The target was a PPPDE domain-containing protein from an unclassified Pseudogymnoascus.

Target sequence: MPRLYIAMYEAGTGNYEHWALCLDDGGGVPTIFEVSGEHGTFEKSAVQDEPRNRLRHKRNIAVGEVNERDIPELLKVIDDAKVDNDTTEWNCQDYVIEILERFTRSASLTRTTRSTNGA

Starting minibinder: NLSDLSGFSRKELVSFFREQFPKISSEEAEKVASKFFKKYKELKNDPNATAEDVKDLNLEFFESLKKLRRKYNQ

This is the structural model for those sequences.
């Protein structure tokens, strides 16, 4: 059963924890989706690795289970997610939150379309 | 260990918000932490709660973090 969670790491040089979105689809090694770098230089990545084994790991926070049929949509939302190197306050935490918001909004749009026949 | 937000005490949530937002007032940190502590406790104790209900509350929590980041971290 696929599980979605956030791995959180102690701050390095900044004043905020580093966050990474993690998907455990039952294949043994989770996939870590994150941005690395600092303001103006953030780069997104997707890497299969155990988040607990990375330096400064602090905690994992469960987000929830993802229905297997929704995994392709989740991956597309992540692939389409934009990195904002133009907004000073934007960072790795916004990346994670924006993906989660868009994934939920897509599911909400699907329900609204079925209810309202707005397609 | 995978922790969920329903496993945090009120004090742990206050500490979390203060760590994330060093400029947050103690009153606001306690208010937002108490709000989510109560909501998670109610959800944990509700035998009719679904995984979708937990997901929706988690997203509400993360939306609140985004709003607080805009208010306090820049």
């Amino acid at each position: 059963m696929p599980r979605l969670y956030i791995a959180m790491y102690e701050a390095g040089t900044g004043n905020y924890e580093h966050w990474a979105l993690c998907l455990d689809d039952g294949g043994g090694v989770p996939t870590i989706f994150e941005v690395s770098g600092e303001h103006g230089t953030f780069e997104k990545s997707a890497v299969q690795d155990e988040p607990r084994n990375r330096l400064r790991h602090k905690r994992n926070i469960a987000v929830g289970e993802v229905n297997e049929r929704d995994i392709p949509e989740l991956l597309k939302v992540i692939d389409d997610a934009k990195v904002d190197n133009d907004t000073t306050e934007w960072n790795c935490q916004d990346y994670v939150i924006e993906i989660l918001e868009r994934f939920t909004r897509s599911a909400s749009l699907t329900r609204t379309t079925r209810s309202t026949n707005g397609a | 260990n995978l922790s969920d937000l329903s496993g945090f005490s009120r004090k742990e949530l206050v500490s979390f918000f203060r760590e994330q937002f060093p400029k947050i007032s103690s009153e606001e940190a306690e208010k937002v932490a108490s709000k989510f502590f109560k909501k998670y406790k109610e959800l944990k104790n509700d035998p009719n709660a679904t995984a979708e209900d937990v997901k929706d509350l988690n997203l509400e929590f993360f939306e609140s973090l985004k709003k607080l980041r805009r208010k306090y971290n820049q």

All structures and binding outcomes here came from computational prediction, and none was measured.

## Mutant 1

Four binder substitutions came together: asparagine 1 to methionine, aspartate 4 to glutamate, leucine 65 to methionine and asparagine 73 to glutamine. In a word, predicted binding was better. Asp4 had only grazed target Ala62, whereas Glu4 packed against Ile61 and Ala62 and hydrogen-bonded to the Ala62 backbone. Met65 lay against target Trp19 as leucine had, and Met1 and Gln73 made only glancing contacts.

The binder shifted, its Leu2 and Ser3 engaging target Val63 and its Phe8 leaving Ile61. A closer fit along this target strand may have helped, though no substitution was isolated. This became the current lead.

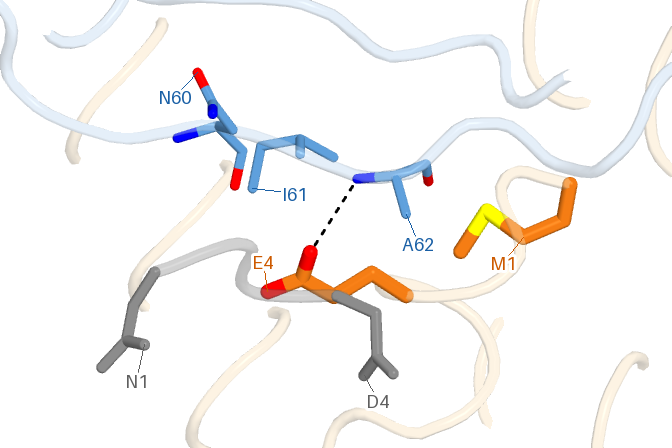
Aspartate 4 to glutamate and asparagine 1 to methionine near target Asn60, Ile61 and Ala62, with old side chains gray, new ones orange and target residues blue. These views use one predicted model apiece and draw its polar contacts as dashes; the discussion ignores those that don't recur across predictions.

## Mutant 2

I next examined leucine 59 to tyrosine, phenylalanine 62 to lysine, glutamate 63 to phenylalanine and glutamine 74 to leucine. The change badly hurt predicted binding, leaving no reliable pose. In the current lead, Leu59 and Phe62 packed against the target helix at Leu100, Glu101, Thr104 and Arg105. Putting a charge beside Leu100 could have been costly, but the four effects could not be separated.

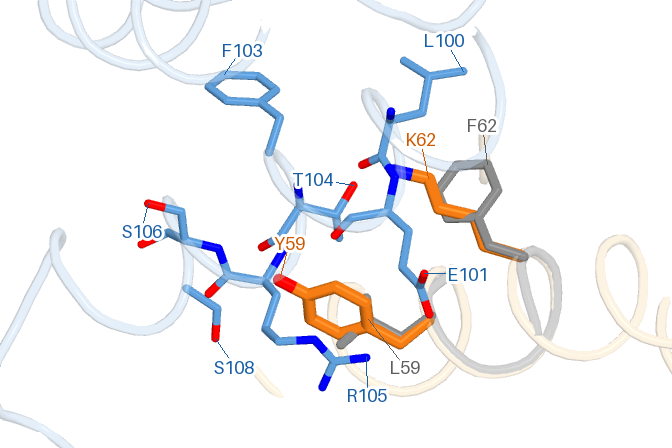
Phenylalanine 62 to lysine and leucine 59 to tyrosine, laid onto the earlier pose beside target Leu100, Glu101, Thr104 and Arg105.

## Mutant 3

As a result of changing glutamate 19 to aspartate, predicted affinity decreased. Binder Glu19 had formed salt bridges with target Lys58 and Arg59, despite the like charge of nearby Glu17. Asp19 kept the Arg59 bridge and the repulsion but lost Lys58, probably because it was shorter. The pose shifted, and binder Ser3 lost its backbone hydrogen bonds.

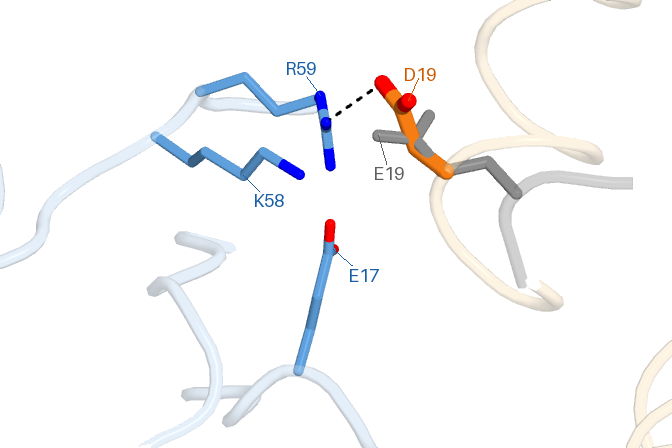
Glutamate 19 to aspartate near target Glu17, Lys58 and Arg59.

## Mutant 4

If I had to sum up glutamate 4 to lysine in a word, the prediction was worse. Lys4 merely brushed target Ala62, giving up glutamate's packing and hydrogen bonds. As the binder moved, its Ser3 and Leu5 also lost their hold on the strand, suggesting that Glu4 helped seat the whole N-terminal segment.

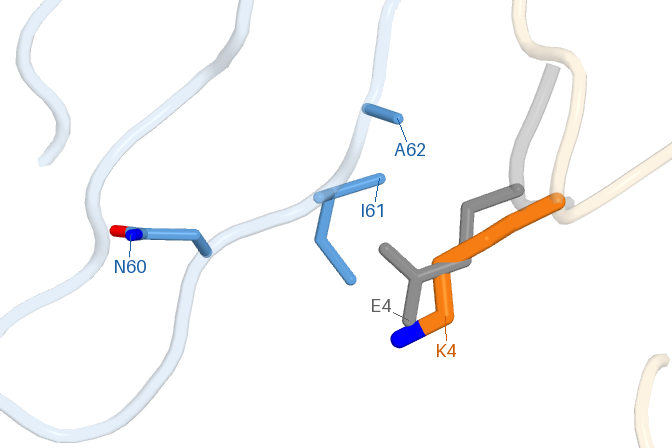
Glutamate 4 to lysine beside target Asn60, Ile61 and Ala62.

## Mutant 5

Pairing glutamate 19 to methionine with arginine 69 to leucine severely hurt modelled binding, and no dependable complex emerged. Binder Arg69, in helix 4, had formed a salt bridge with target Asp94 and hydrogen bonds with Asn91, Gln93 and the Glu89 backbone. Hydrophobic side chains could replace neither these links nor the salt bridges of Glu19.

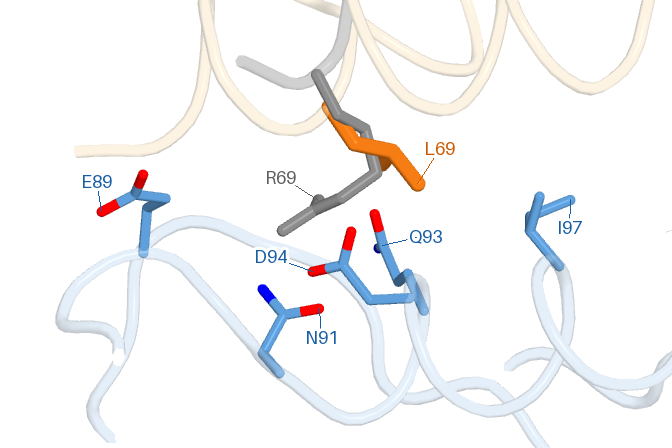
Arginine 69 to leucine near target Glu89, Asn91, Gln93 and Asp94.

## Mutant 6

With serine 3 to glutamate, predicted affinity increased. Glu3 kept the backbone hydrogen bond to target Val63 but lost the one to Ala62, and binder Leu2 stopped packing against Val63. These contacts did not explain the gain. The mutant became the current lead.

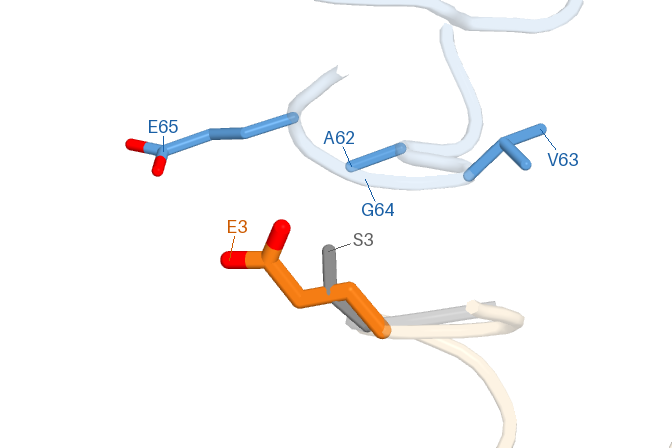
Serine 3 to glutamate beside target Ala62, Val63, Gly64 and Glu65.

## Mutant 7

For arginine 69 to valine with glutamine 73 to lysine, the computed verdict was much worse. Val69 rested on target Tyr16 and lost arginine's entire polar network. Lys73 reached the Glu89 backbone and binder Arg70 took over the salt bridge to Asp94, but the pose shifted and binder residues 3 and 4 lost their backbone pairing. The new polar links apparently could not compensate.

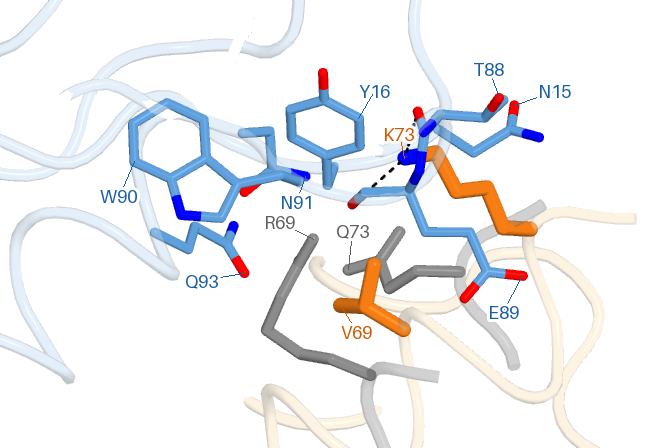
Arginine 69 to valine and glutamine 73 to lysine near target Tyr16, Glu89, Asn91 and Gln93.

## Mutant 8

This mutant combined leucine 2 to aspartate, glutamate 3 to glutamine, glutamate 4 to aspartate and glutamine 20 to phenylalanine. The change sharply hurt predicted binding. Phe20 traded hydrogen bonds to target Glu17 and Trp19 for hydrophobic packing on Ile6, Met8, Trp19 and Ile61. However, the binder moved, residues 2 to 4 lost all steady contact, and its Glu19 parted from target Lys58. Those losses may have outweighed the extra packing.

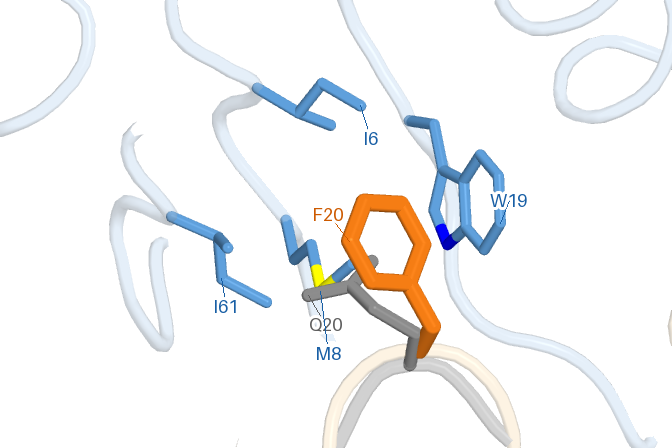
Glutamine 20 to phenylalanine near target Ile6, Met8, Trp19 and Ile61, with the old binder laid onto the new pose.

## Mutant 9

After phenylalanine 16 to alanine, predicted affinity fell steeply, and the binder could not be placed with confidence. Phe16 had only lightly touched target Met8 and Arg59, too little to explain the result. Its ring may have supported the binder's own fold around helix 2.

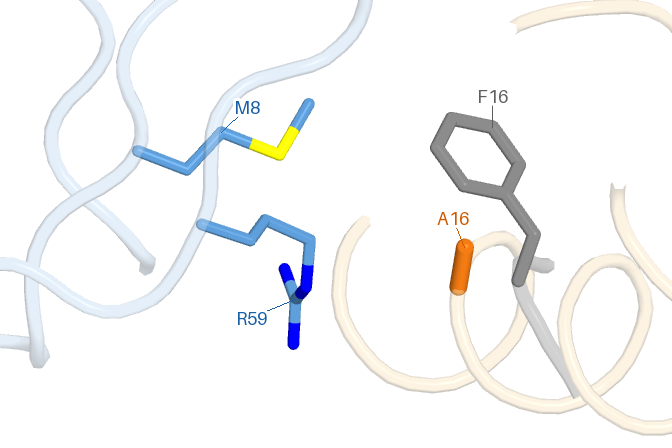
Phenylalanine 16 to alanine near target Met8 and Arg59.

## Mutant 10

Summed up in a word, lysine 44 to arginine was predicted to be neutral. Neither side chain, on binder helix 3, made lasting contact with the target, and the charge was preserved. Elsewhere, binder Lys55 gained target Ser108 while binder Gln20 lost its hydrogen bond to Trp19. The current lead stayed.

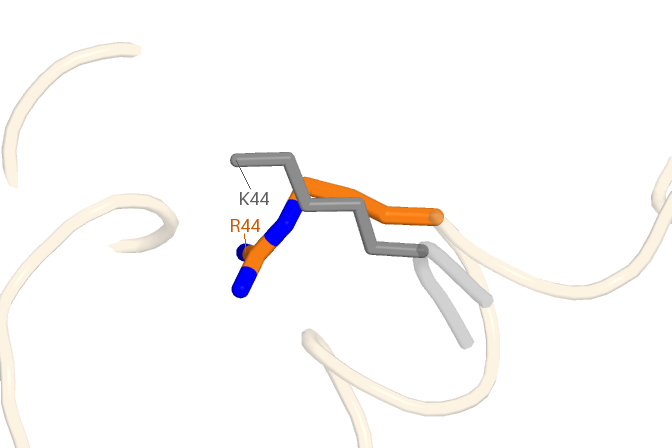
Lysine 44 to arginine, with no target residue close enough to draw.

## Mutant 11

The asparagine 58 to valine change greatly hurt modelled binding. Val58 packed against target Thr104, which asparagine had only skimmed, but the binder settled differently. Its Glu3 and Glu4 lost backbone pairing, and Glu4 approached the like-charged target Glu65. The branched, nonpolar side chain seemed to gain local contact at the expense of the wider fit.

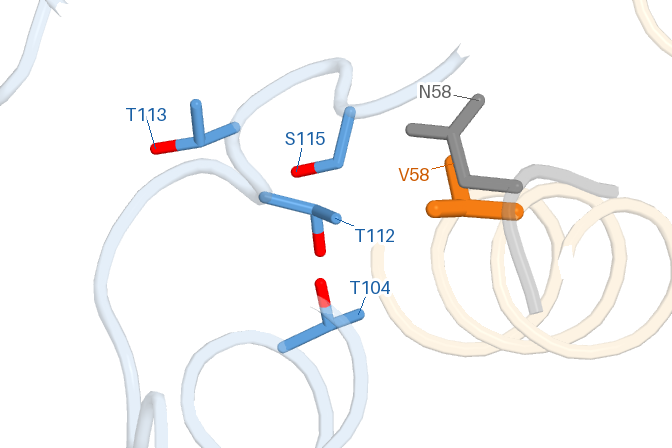
Asparagine 58 to valine near target Thr104, Thr112, Thr113 and Ser115.

## Mutant 12

As a result of glutamate 19 to glutamine, computed affinity decreased. Gln19 lost both salt bridges and made only slight contact with target Glu17. Since glutamine is about the same size, the attraction to target Lys58 and Arg59 was probably worth more than relief from the Glu17 repulsion.

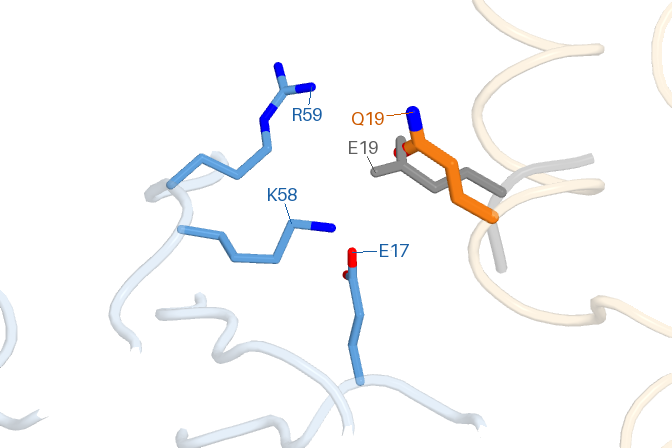
Glutamine in place of glutamate 19, near target Glu17, Lys58 and Arg59.

## Mutant 13

My summary of the prediction for leucine 59 to alanine was far worse. Leucine had packed against target Thr104 and Arg105, while alanine scarcely reached Thr104. The pose changed, bringing binder Phe62 against target Ile6 and Val63 and breaking the backbone pairing at binder residues 3 and 4. Leucine's bulk likely held helix 4 in position.

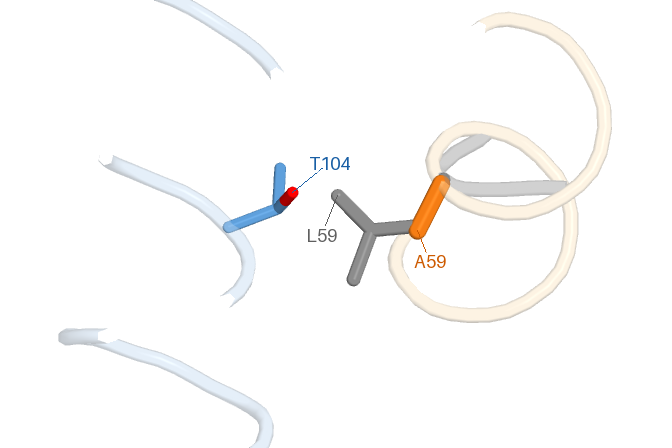
Leucine 59 to alanine beside target Thr104, with the old binder laid onto the new pose.

## Mutant 14

Changing phenylalanine 16 to glutamate and lysine 66 to tyrosine hurt predicted binding heavily, with no credible pose. Lys66 had laid its chain against target Ile97 and paired its charge with Glu101, a salt bridge tyrosine cannot form. Removing Phe16 had already been very damaging alone, so the cost of Tyr66 remained unknown.

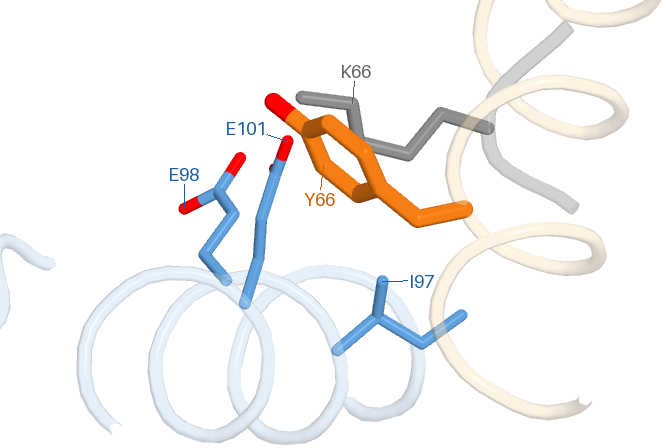
Lysine 66 to tyrosine near target Ile97, Glu98 and Glu101.

## Mutant 15

Following phenylalanine 62 to isoleucine and arginine 69 to glutamine, expected affinity dropped a long way. Ile62 retained target Ile97 and Leu100 but lost Glu101. Gln69 still hydrogen-bonded to Asn91 and packed on Gln93, but lacked the charge to pair with Asp94. The binder shifted and its Glu4 lost contacts with the strand. Either substitution, or both, could have been responsible.

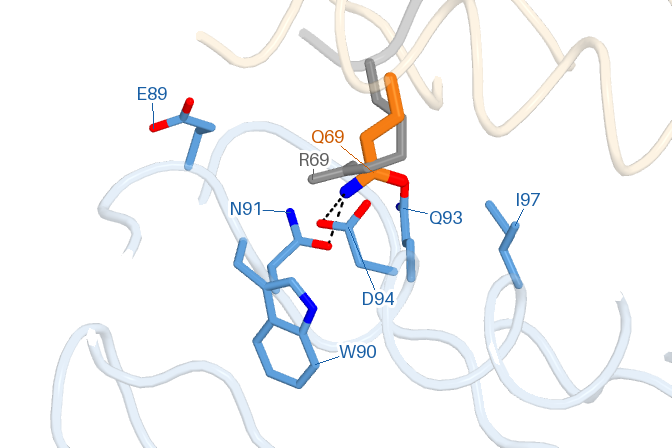
Arginine 69 to glutamine near target Glu89, Asn91, Gln93 and Asp94.

## Mutant 16

Put briefly, glutamate 19 to alanine was much worse in the prediction. Ala19 lost the salt bridges to target Lys58 and Arg59, and the displaced binder lost backbone pairing at residues 3 and 4. Together with the aspartate and glutamine mutants, this suggested that both reach and negative charge mattered here.

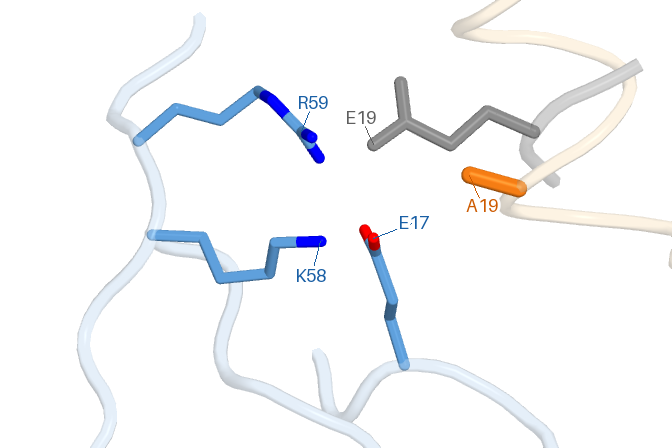
Glutamate 19 to alanine near target Glu17, Lys58 and Arg59.

## Mutant 17

The combination of lysine 55 to arginine and arginine 69 to lysine greatly helped predicted binding. Arg55 packed against target Thr104 and Ser108, where lysine had met Thr104 and Arg105. Lys69 gave up the Glu89 backbone but kept the Asp94 salt bridge and the hydrogen bonds to Asn91 and Gln93.

Binder Gln73 now engaged target Tyr16 and Asn91, and binder Met65 packed on Trp19. The slimmer lysine may have made room for these neighbours, although neither substitution was tried alone. This became the current lead.

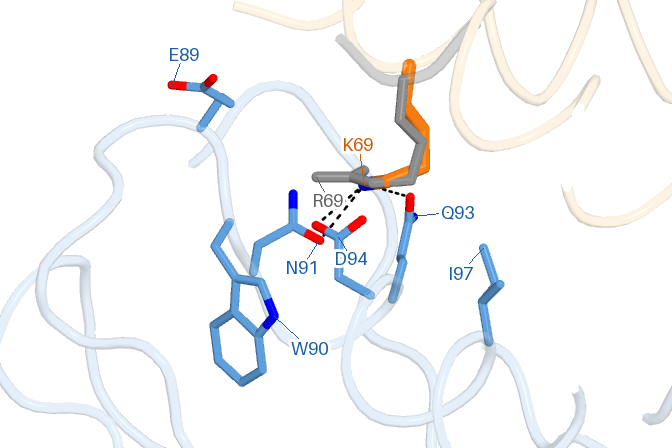
Arginine 69 to lysine near target Glu89, Asn91, Gln93 and Asp94.

## Mutant 18

With glutamate 52 to aspartate, predicted affinity held about level. Neither side chain had a persistent target contact, so shortening this helix 4 residue probably disturbed little. The current lead was retained.

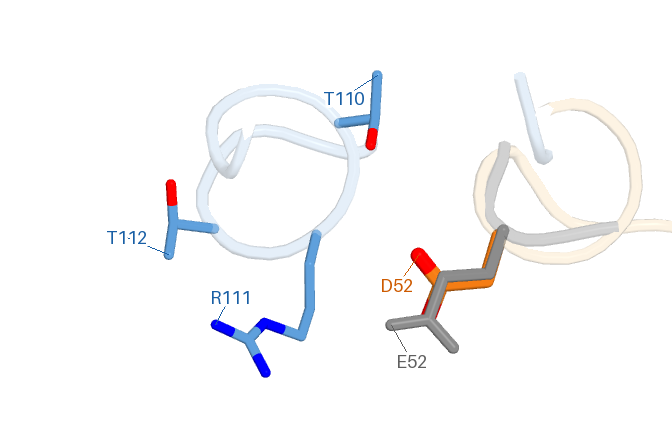
Glutamate 52 to aspartate near target Thr110, Arg111 and Thr112.

## The final design

Mutant 17 was the best overall, with a confidently modelled interface and far better predicted binding than the start. It carried Met1, Glu4, Met65 and Gln73 from mutant 1, Glu3 from mutant 6, and its own Arg55 and Lys69.

Final sequence: MLEELSGFSRKELVSFFREQFPKISSEEAEKVASKFFKKYKELKNDPNATAEDVRDLNLEFFESMKKLKRKYQQ

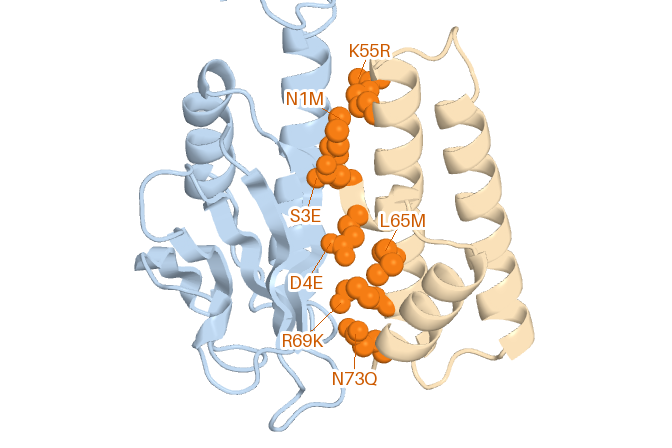
The final complex, with the target pale blue, the binder pale orange and side chains that differ from the start as orange spheres.

## What the target wants

The predictions favored a binder whose N-terminus paired backbone to backbone with target Ala62 and Val63. Glutamate suited binder positions 3 and 4, and in the final model Glu3 also formed a salt bridge with target Arg3. On helix 2, they favored keeping the ring of Phe16 and a full-length glutamate at 19 to reach target Lys58 and Arg59.

Along binder helix 4, the preferred design placed Leu59 and Phe62 against the target helix from Ile97 to Arg105, Met65 on Trp19, and Arg55 on Thr104 and Ser108. Lys66 and Lys69 supplied positive charges for target Glu101 and Asp94, with Gln73 hydrogen-bonding nearby. The evidence for 55, 62, 65, 66, 69 and 73 came only from combined substitutions.

The predictions disfavored lysine at binder position 4, alanine at 16 or 59, valine at 58, and a shorter or neutral residue at 19. Every mutant lacking a positive charge at 69 also fared poorly, though each carried another substitution. New hydrophobic contacts did not pay off when the N-terminal pairing was lost.